# A minibinder for a Bacilli DNA alkylation repair enzyme

A tyrosine stands out from one helix of the target, a DNA alkylation repair enzyme from Bacilli, and three strands of the starting 85-residue minibinder gathered around it. The structures and binding changes described here are all a computational model's predictions, and none was observed experimentally.

Target sequence, possibly a single domain of the enzyme: MKRPWDRYTYCQVFENLRDEQLASPMEAYMKHNFPFLGIKSPARNEALKNYFAEHEIPEKQQLFKEVWEIYQLPEREYQYVAIALLSKKIKALTFEDLSFIEKLITEKSWWDSVDSIAPSIVGEIVKKDRPNGEKVMRLWSDSDNMWLNRSAILHQLKYKNETNENILEEIILNHAESNEFFIQKAIGWALREYAKTNPVFVQQFVEVNELKPLSKREALKHFK

Starting binder sequence: VKLFWFEIFNNDDGSMSAKFLFTYSPNVSIYVFARNDGDDDDNDIDFDVDVEADDSVDEDEIEELVKSATKQVLEIYKKALKKKR

Predicted starting complex, target first:
């Protein structure tokens, strides 16, 4: 019999794991953009697993409120565990929920949170409803927010042979002239990953289009 | 370069990821993210390297420091990958 959901006990699990000695180098790794509790991924994942085995998870409407409240806490692991909580209901998410996901991507943004949301949560939502999901991805591609741009570039990262090559090309070309490091890296990463499925497509795409040197180098990193 | 901190963890899809922070004097920090695709092939390790360095640090010196850091990453990552098997 599972216990009722309680945000306080959820957050207290991670607060009890606080380690200020580990927090310092973890903060340094994220370039001091966020304070940390000091919980490494293996310990955090074990704590999440144990909590979810013993507790109910809210239905979608309450879930978004709980996820948002936890996401507002200062220490970075709280953003990680808020995203993990949301991920427990990933199959219930639809394209209409992308407006909430957008808030998570644009708040407290850095590559660690964005890359945990875009290929997984966003990718699954879009794959379930390509026409509506891809319309939102085009809006994110046209956004002034770099992290929404990066999310649009990366949403197909795990699709392999289910990749829509047309929208992959469209979004990458929309950003091919960007001077932003994180955009150039995202383009390179998306192409490098897709090259594992269709290397001819990626080779031809990079040859016929002008990509920034960083994007091109990363896209072709494993070619002979 | 001096290894300041690292973390290795397994992903749900069977891949292994690692984060490394190296320092060299107070003027250079090297951030490395390493990941494979879940295969046992050691040649499929991807590196993302980011360097913060004072303008006074020579680019040739930075290149040597990055090579030293990535060599250490490969040694640690491959050892951890073998333990996973």
């Amino acid at each position: 019999m599972k216990r009722p959901w309680d945000r306080y006990t959820y957050c207290q699990v991670f607060e009890n794991l606080r380690d200020e000695q580990l927090a310092s180098p973890m903060e340094a790794y994220m370039k001091h953009n966020f304070p940390f509790l000091g919980i490494k991924s293996p310990a955090r994942n074990e704590a999440l697993k144990n909590y979810f085995a013993e507790h109910e998870i809210p239905e979608k409407q309450q879930l978004f409120k709980e996820v948002w409240e936890i996401y507002q806490l200062p220490e970075r692991e709280y953003q990680y565990v808020a995203i993990a909580l949301l991920s427990k209901k990933i199959k219930a998410l639809t394209f209409e929920d992308l407006s909430f996901i957008e808030k998570l991507i644009t708040e407290k943004s850095w590559w660690d949170s964005v890359d945990s949301i875009a290929p997984s949560i966003v990718g699954e939502i879009v794959k379930k409803d390509r026409p509506n999901g891809e319309k939102v991805m085009r809006l994110w591609s046209d956004s002034d927010n770099m992290w929404l741009n990066r999310s649009a570039i990366l949403h197909q990262l795990k699709y392999k042979n289910e990749t829509n090559e047309n929208i992959l090309e469209e979004i990458i070309l929309n950003h091919a002239e960007s001077n932003e490091f994180f955009i150039q890296k995202a383009i390179g990463w998306a192409l490098r990953e897709y090259a594992k499925t269709n290397p001819v497509f990626v080779q031809q795409f990079v040859e016929v289009n002008e990509l920034k040197p960083l994007s091109k180098r990363e896209a072709l990193k494993h070619f002979k | 370069v001096k290894l300041f901190w690292f973390e290795i963890f397994n992903n749900d899809d069977g891949s292994m990821s690692a984060k490394f922070l190296f320092t060299y004097s107070p003027n250079v920090s090297i951030y490395v993210f390493a990941r494979n695709d879940g295969d046992d092939d050691d040649n499929d390790i991807d590196f993302d390297v980011d360097v913060e360095a004072d303008d006074s640090v020579d680019e040739d010196e930075i290149e040597e420091l990055v090579k030293s850091a990535t060599k250490q990453v490969l040694e640690i990552y491959k050892k951890a990958l073998k333990k996973k098997r």

That tyrosine was target Y29. In the starting model, binder strand 1 ran from target P25 to the K40–P42 stretch, strands 2 and 3 lay against Y29 and its neighbours, and strand 4 faced target K31, K185, R192, K221 and H222. Each step changed the parent, meaning the best design so far, and was compared with it. Changes always refer to binder residues.

## Strand 1 and the contacts around target Y29

In our computational screen, step 1, E7R/F20L/D46L, was predicted to weaken binding greatly. The variant had no reliable pose and was dropped. In the parent, E7 on strand 1 lay against target K40 and S41 and hydrogen-bonded to S41, including its backbone. D46 on strand 4 formed a salt bridge with target R192 and a hydrogen bond with H222, while F20 on strand 2 only grazed target Y29. Losing two carboxylates beside basic residues was a plausible cause, though the three changes could not be separated.

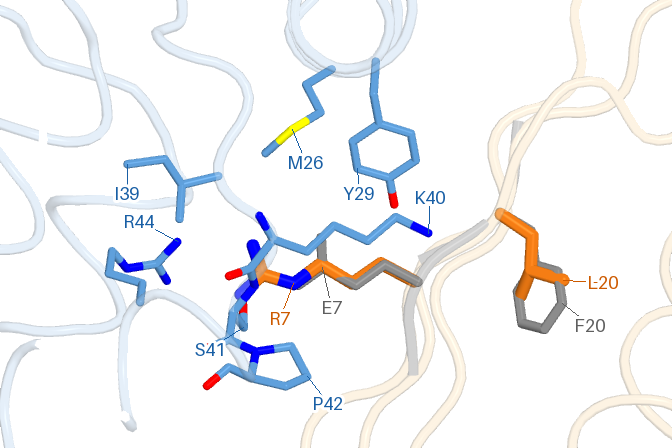
E7R and F20L laid onto the parent's pose near target Y29, K40 and S41, with old side chains in gray, new ones in orange and target residues in blue. Only one of the repeated predictions is pictured each time, with dashes for its possible hydrogen bonds; the discussion ignores those that don't recur across predictions.

When it came to step 2, E7L alone, predicted binding got much worse, and the parent stayed. The model could not place this variant with confidence. Leucine can pack but has no side-chain oxygen to accept a hydrogen bond, which suggested that the polar contact with target S41 mattered in its own right.

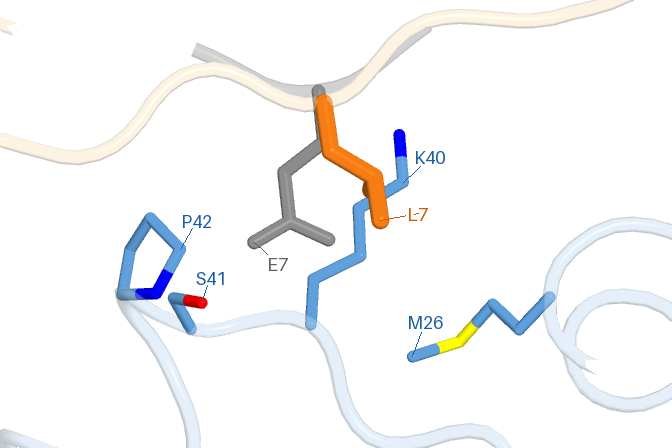
E7L laid onto the parent's pose beside target K40, S41 and P42.

Step 3, F20L/Y31V/E52D, made modelled binding much weaker, left the pose uncertain and was discarded. Binder Y31 on strand 3 had rested against target Y29 and K31, and E52 on strand 4 had formed a salt bridge with that same lysine. Valine offers less surface than tyrosine, and aspartate has less reach than glutamate, so both contacts may have suffered. The part played by F20L was unknown.

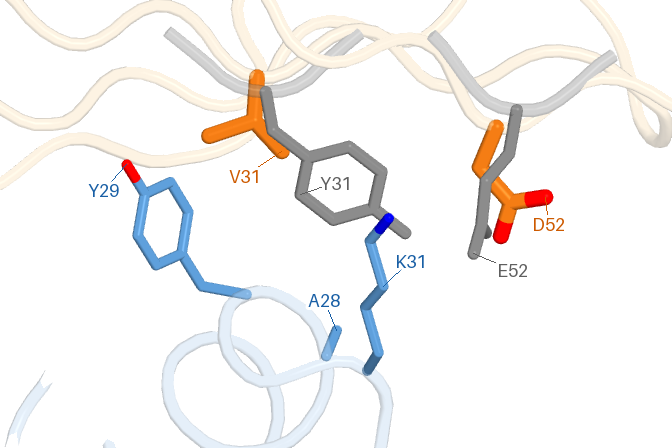
Y31V and E52D laid onto the parent's pose near target A28, Y29 and K31.

Step 4, F4L/Y31K/F47L, was predicted to weaken binding sharply and was not kept. No dependable pose emerged. The changes removed three aromatic rings: F4 had sat on target P25, Y31 on target Y29 and K31, and F47 had held target K221 through a backbone hydrogen bond. A lysine at binder position 31 could also have been repelled by target K31, but no single change could be blamed.

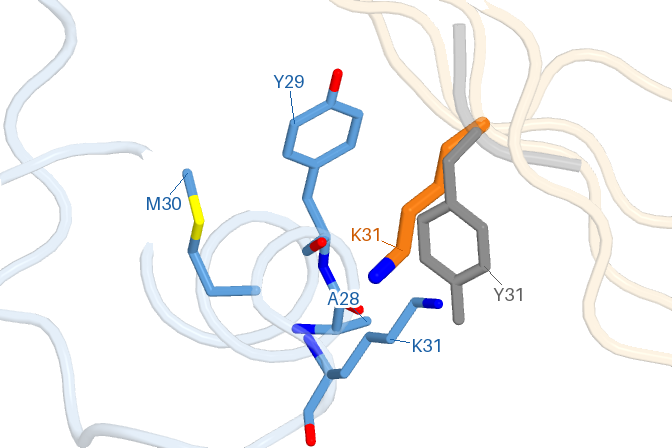
Y31K laid onto the parent's pose beside target Y29, M30 and K31.

With step 5, W5F alone, computed binding got much worse, so the parent was retained. W5 on strand 1 had covered target P25, M26 and Y29, and the variant could not be docked convincingly. The smaller ring may have covered too little of this hydrophobic patch to hold the starting design in place.

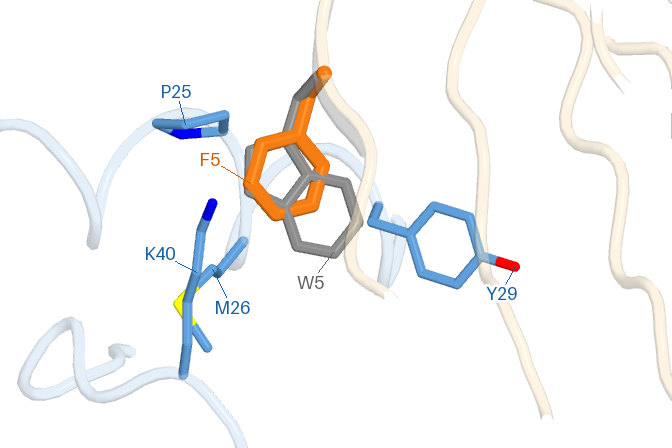
W5F laid onto the parent's pose among target P25, M26, Y29 and K40.

Step 6, E7D/F9W/K19R, made predicted binding stronger, and the variant became the parent. D7 preserved the contacts of E7 with target K40 and S41, hydrogen bonds included, so a shorter carboxylate fitted here. Further along strand 1, F9 had touched target S41 and P42, whereas W9 touched only S41 in this model. On strand 2, R19 kept the old lysine's contact with target Y29 and also reached W111. That added contact was a possible source of the gain, but all three changes arrived together.

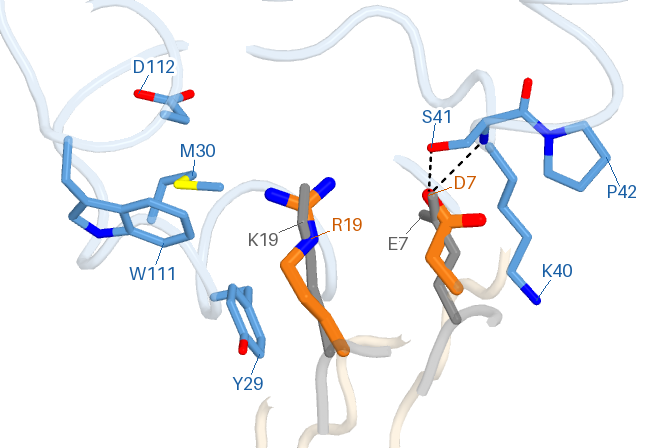
E7D and K19R with target Y29, K40, S41 and W111.

In the screen, step 7, D7I/Y31M/E52F, was predicted to weaken binding severely. It gave no trustworthy pose and was set aside. Isoleucine removed the carboxylate facing target S41, methionine replaced the ring against target Y29 and K31, and phenylalanine could not form the salt bridge to K31. The result agreed with E7L, although any of these losses could have contributed.

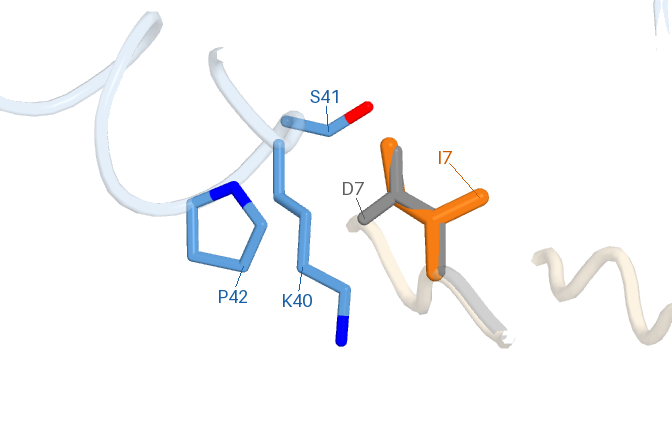
D7I laid onto the parent's pose beside target K40, S41 and P42.

As for step 8, F4Y/Y31W/D37E, expected binding got much worse, and the parent stood. F4 had lain on target P25, and D37, in a binder loop, had only brushed target K196. With the variant's pose uncertain, new contacts could not be read. Tryptophan may have fitted poorly where Y31 met target Y29 and K31, but it was not tested alone.

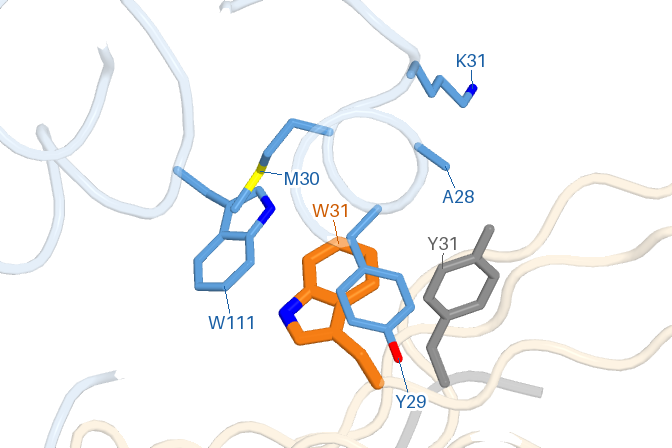
Y31W with target Y29, M30, K31 and W111.

## The surface between target P25 and W111

Step 9, R19Y, made modelled binding much stronger and was carried forward. Arginine had touched target Y29 and W111, and tyrosine kept both while adding M30. Two aromatic rings and a methionine make a largely nonpolar surface, which probably suited a broad, uncharged ring better than a flexible, charged side chain. As the only change, R19Y could be credited with the gain.

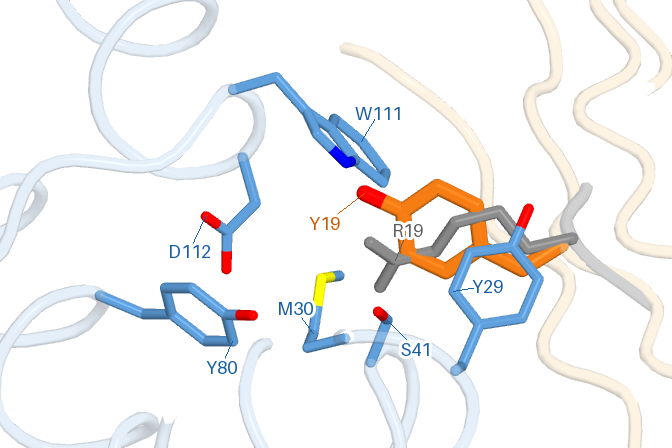
R19Y among target Y29, M30 and W111.

Step 10, F4Y/W5F/F47L, was predicted to weaken binding greatly and was rejected, although it had a usable pose. Y4 stayed on target P25, and L47 kept the backbone hydrogen bond to target K221. In this parent W5 touched target P25, M26, Y29 and K40, and F5 traded Y29 for L22. Elsewhere, binder Y19 lost target W111 while binder F33 picked it up. The loss of two aromatic contacts may have driven the decline, though it could not be traced to one change.

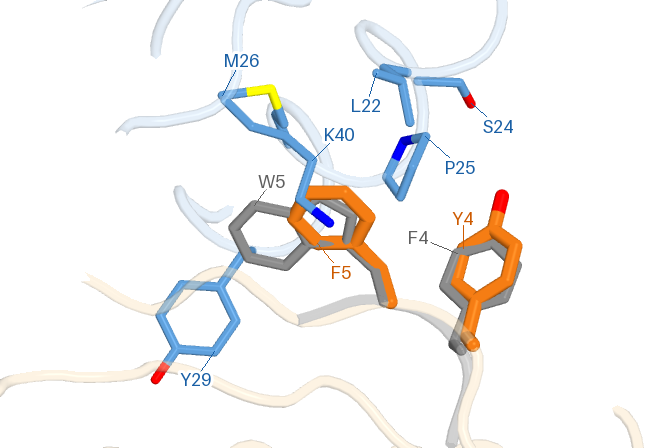
W5F and F4Y near target L22, P25, M26, Y29 and K40.

When it came to step 11, F20Y/L21F/E52Q, predicted binding got much worse, and the parent was kept. On strand 2, Y20 grazed target Y29 just as F20 had, and F21 pressed against target A28 and Y29, which L21 had only skimmed. Q52, however, lost the salt bridge to target K31 and was left almost out of contact. One reading was that the added packing did not make up for the missing charge pair.

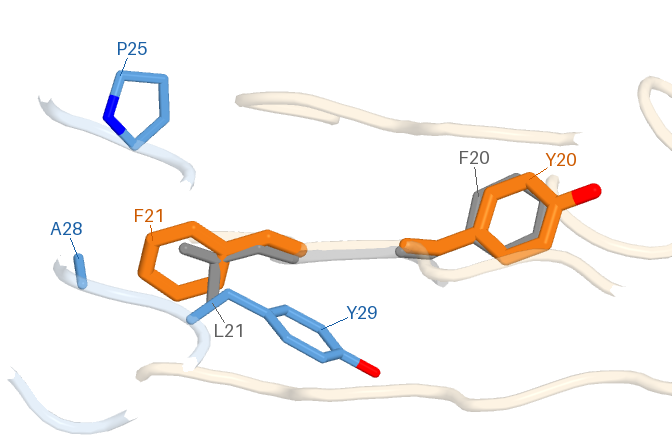
L21F and F20Y near target P25, A28 and Y29.

Step 12, Y19F/D37Y/D46T, made computed binding much weaker, produced no credible pose and went no further. In this parent, D37 formed a salt bridge with target K196, and D46 paired with target R192 and K221 and hydrogen-bonded to H222. Neutral replacements could not supply those salt bridges. Y19F also removed the hydroxyl from the ring lying on target Y29, M30 and W111, so the importance of that hydroxyl remained open.

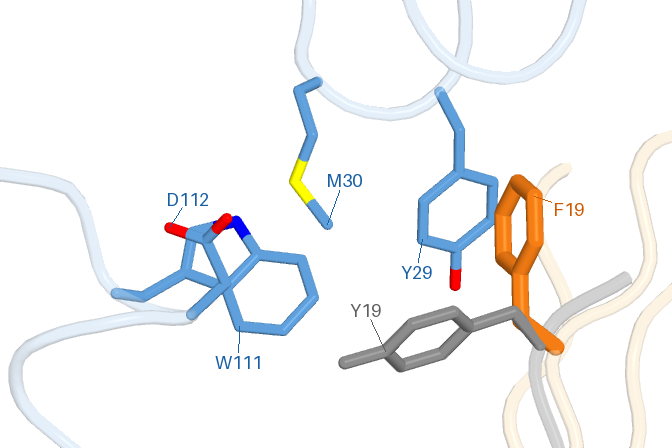
Y19F laid onto the parent's pose among target Y29, M30 and W111.

In our screen, step 13, F4Y/W5F/F33R, was predicted to strengthen binding, and it became the new parent. On strand 3, F33 had made only a glancing contact with target Y29. R33 lay against target W111 and W189 and formed a salt bridge with D115, despite the like charge of target R150 nearby. Arginine suits such a spot because its flat, charged end can rest on aromatic rings while pairing with a carboxylate. Y4 stayed on target P25, F5 kept all four contacts of W5, and binder L21 settled onto target Y29.

F4Y/W5F had also been part of step 10, so R33 was the likeliest source of the gain, although it was never tested alone and step 10 also carried F47L. The cost of W5F in step 5 appeared to depend on the rest of the binder.

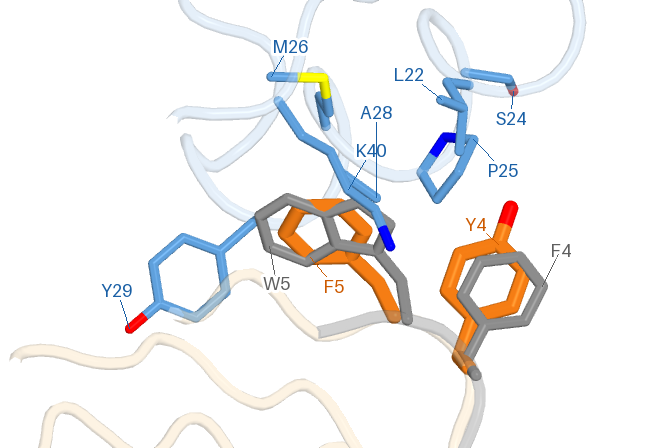
W5F and F4Y near target P25, M26, Y29 and K40.

## Strand positions near target P42 and K221

With step 14, I8R, modelled binding got worse, and the change was dropped. I8 on strand 1 had been just within reach of target P42, and R8 made only slight contact with S41 and P42. Its neighbour, binder W9, which touched P42 in this parent, lost that contact. Arginine may have unsettled the strand while offering little in return.

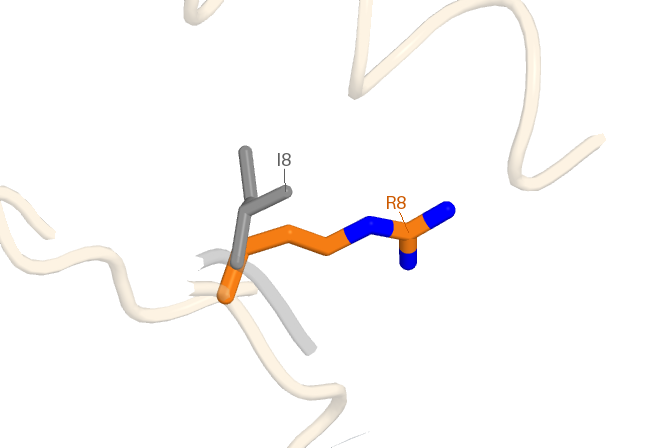
I8R, with no target residue close enough to be drawn.

Step 15, F47L, made predicted binding weaker and was not adopted. Both residues made the same backbone hydrogen bond from strand 4 to target K221, so the contacts did not explain the loss. The ring may have supported the binder's own fold.

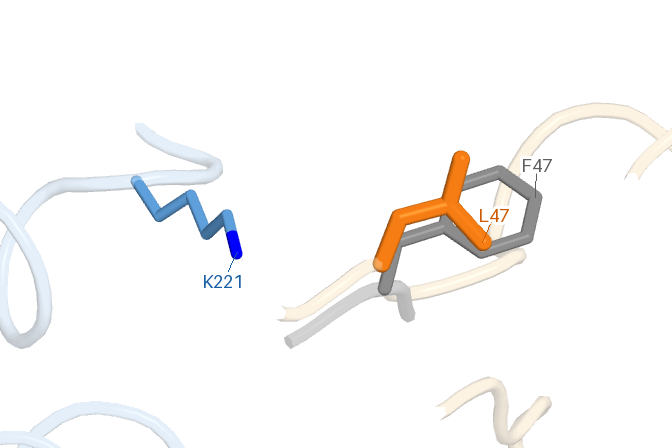
F47L beside target K221.

## The whole interface

The best design overall came from step 13 and differed from the start by F4Y/W5F/E7D/F9W/K19Y/F33R. Its interface was modelled with confidence, and its predicted binding was much stronger than that of the starting design.

Final binder sequence: VKLYFFDIWNNDDGSMSAYFLFTYSPNVSIYVRARNDGDDDDNDIDFDVDVEADDSVDEDEIEELVKSATKQVLEIYKKALKKKR

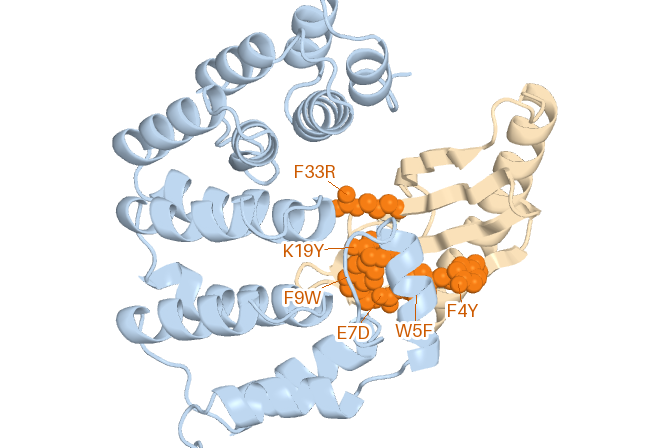
The final complex, with the target in pale blue, the binder in pale orange and the side chains that differ from the start as orange spheres.

The predictions favored aromatic cover for the target's nonpolar surface, most clearly a tyrosine at binder position 19 against target Y29, M30 and W111. Rings at binder positions 4 and 5 covered target P25 and M26, with phenylalanine at 5 faring well only in the design that also had R33. That arginine suited the target's W111, W189 and D115, and binder position 7 called for a carboxylate, long or short, beside target K40 and S41.

The models also favored keeping binder Y31 against target Y29 and K31, and the acidic D37, D46 and E52 facing the target's basic residues, though these were only altered in combination. Binder D48 and D50 added salt bridges to target K185 and K31 but were never varied, and binder F6, V32 and F47 supplied backbone hydrogen bonds to target K40, Y29 and K221. The clearest things to avoid, by prediction, were a nonpolar side chain at position 7, arginine at 8, leucine at 47, and a smaller ring at 5 without support elsewhere.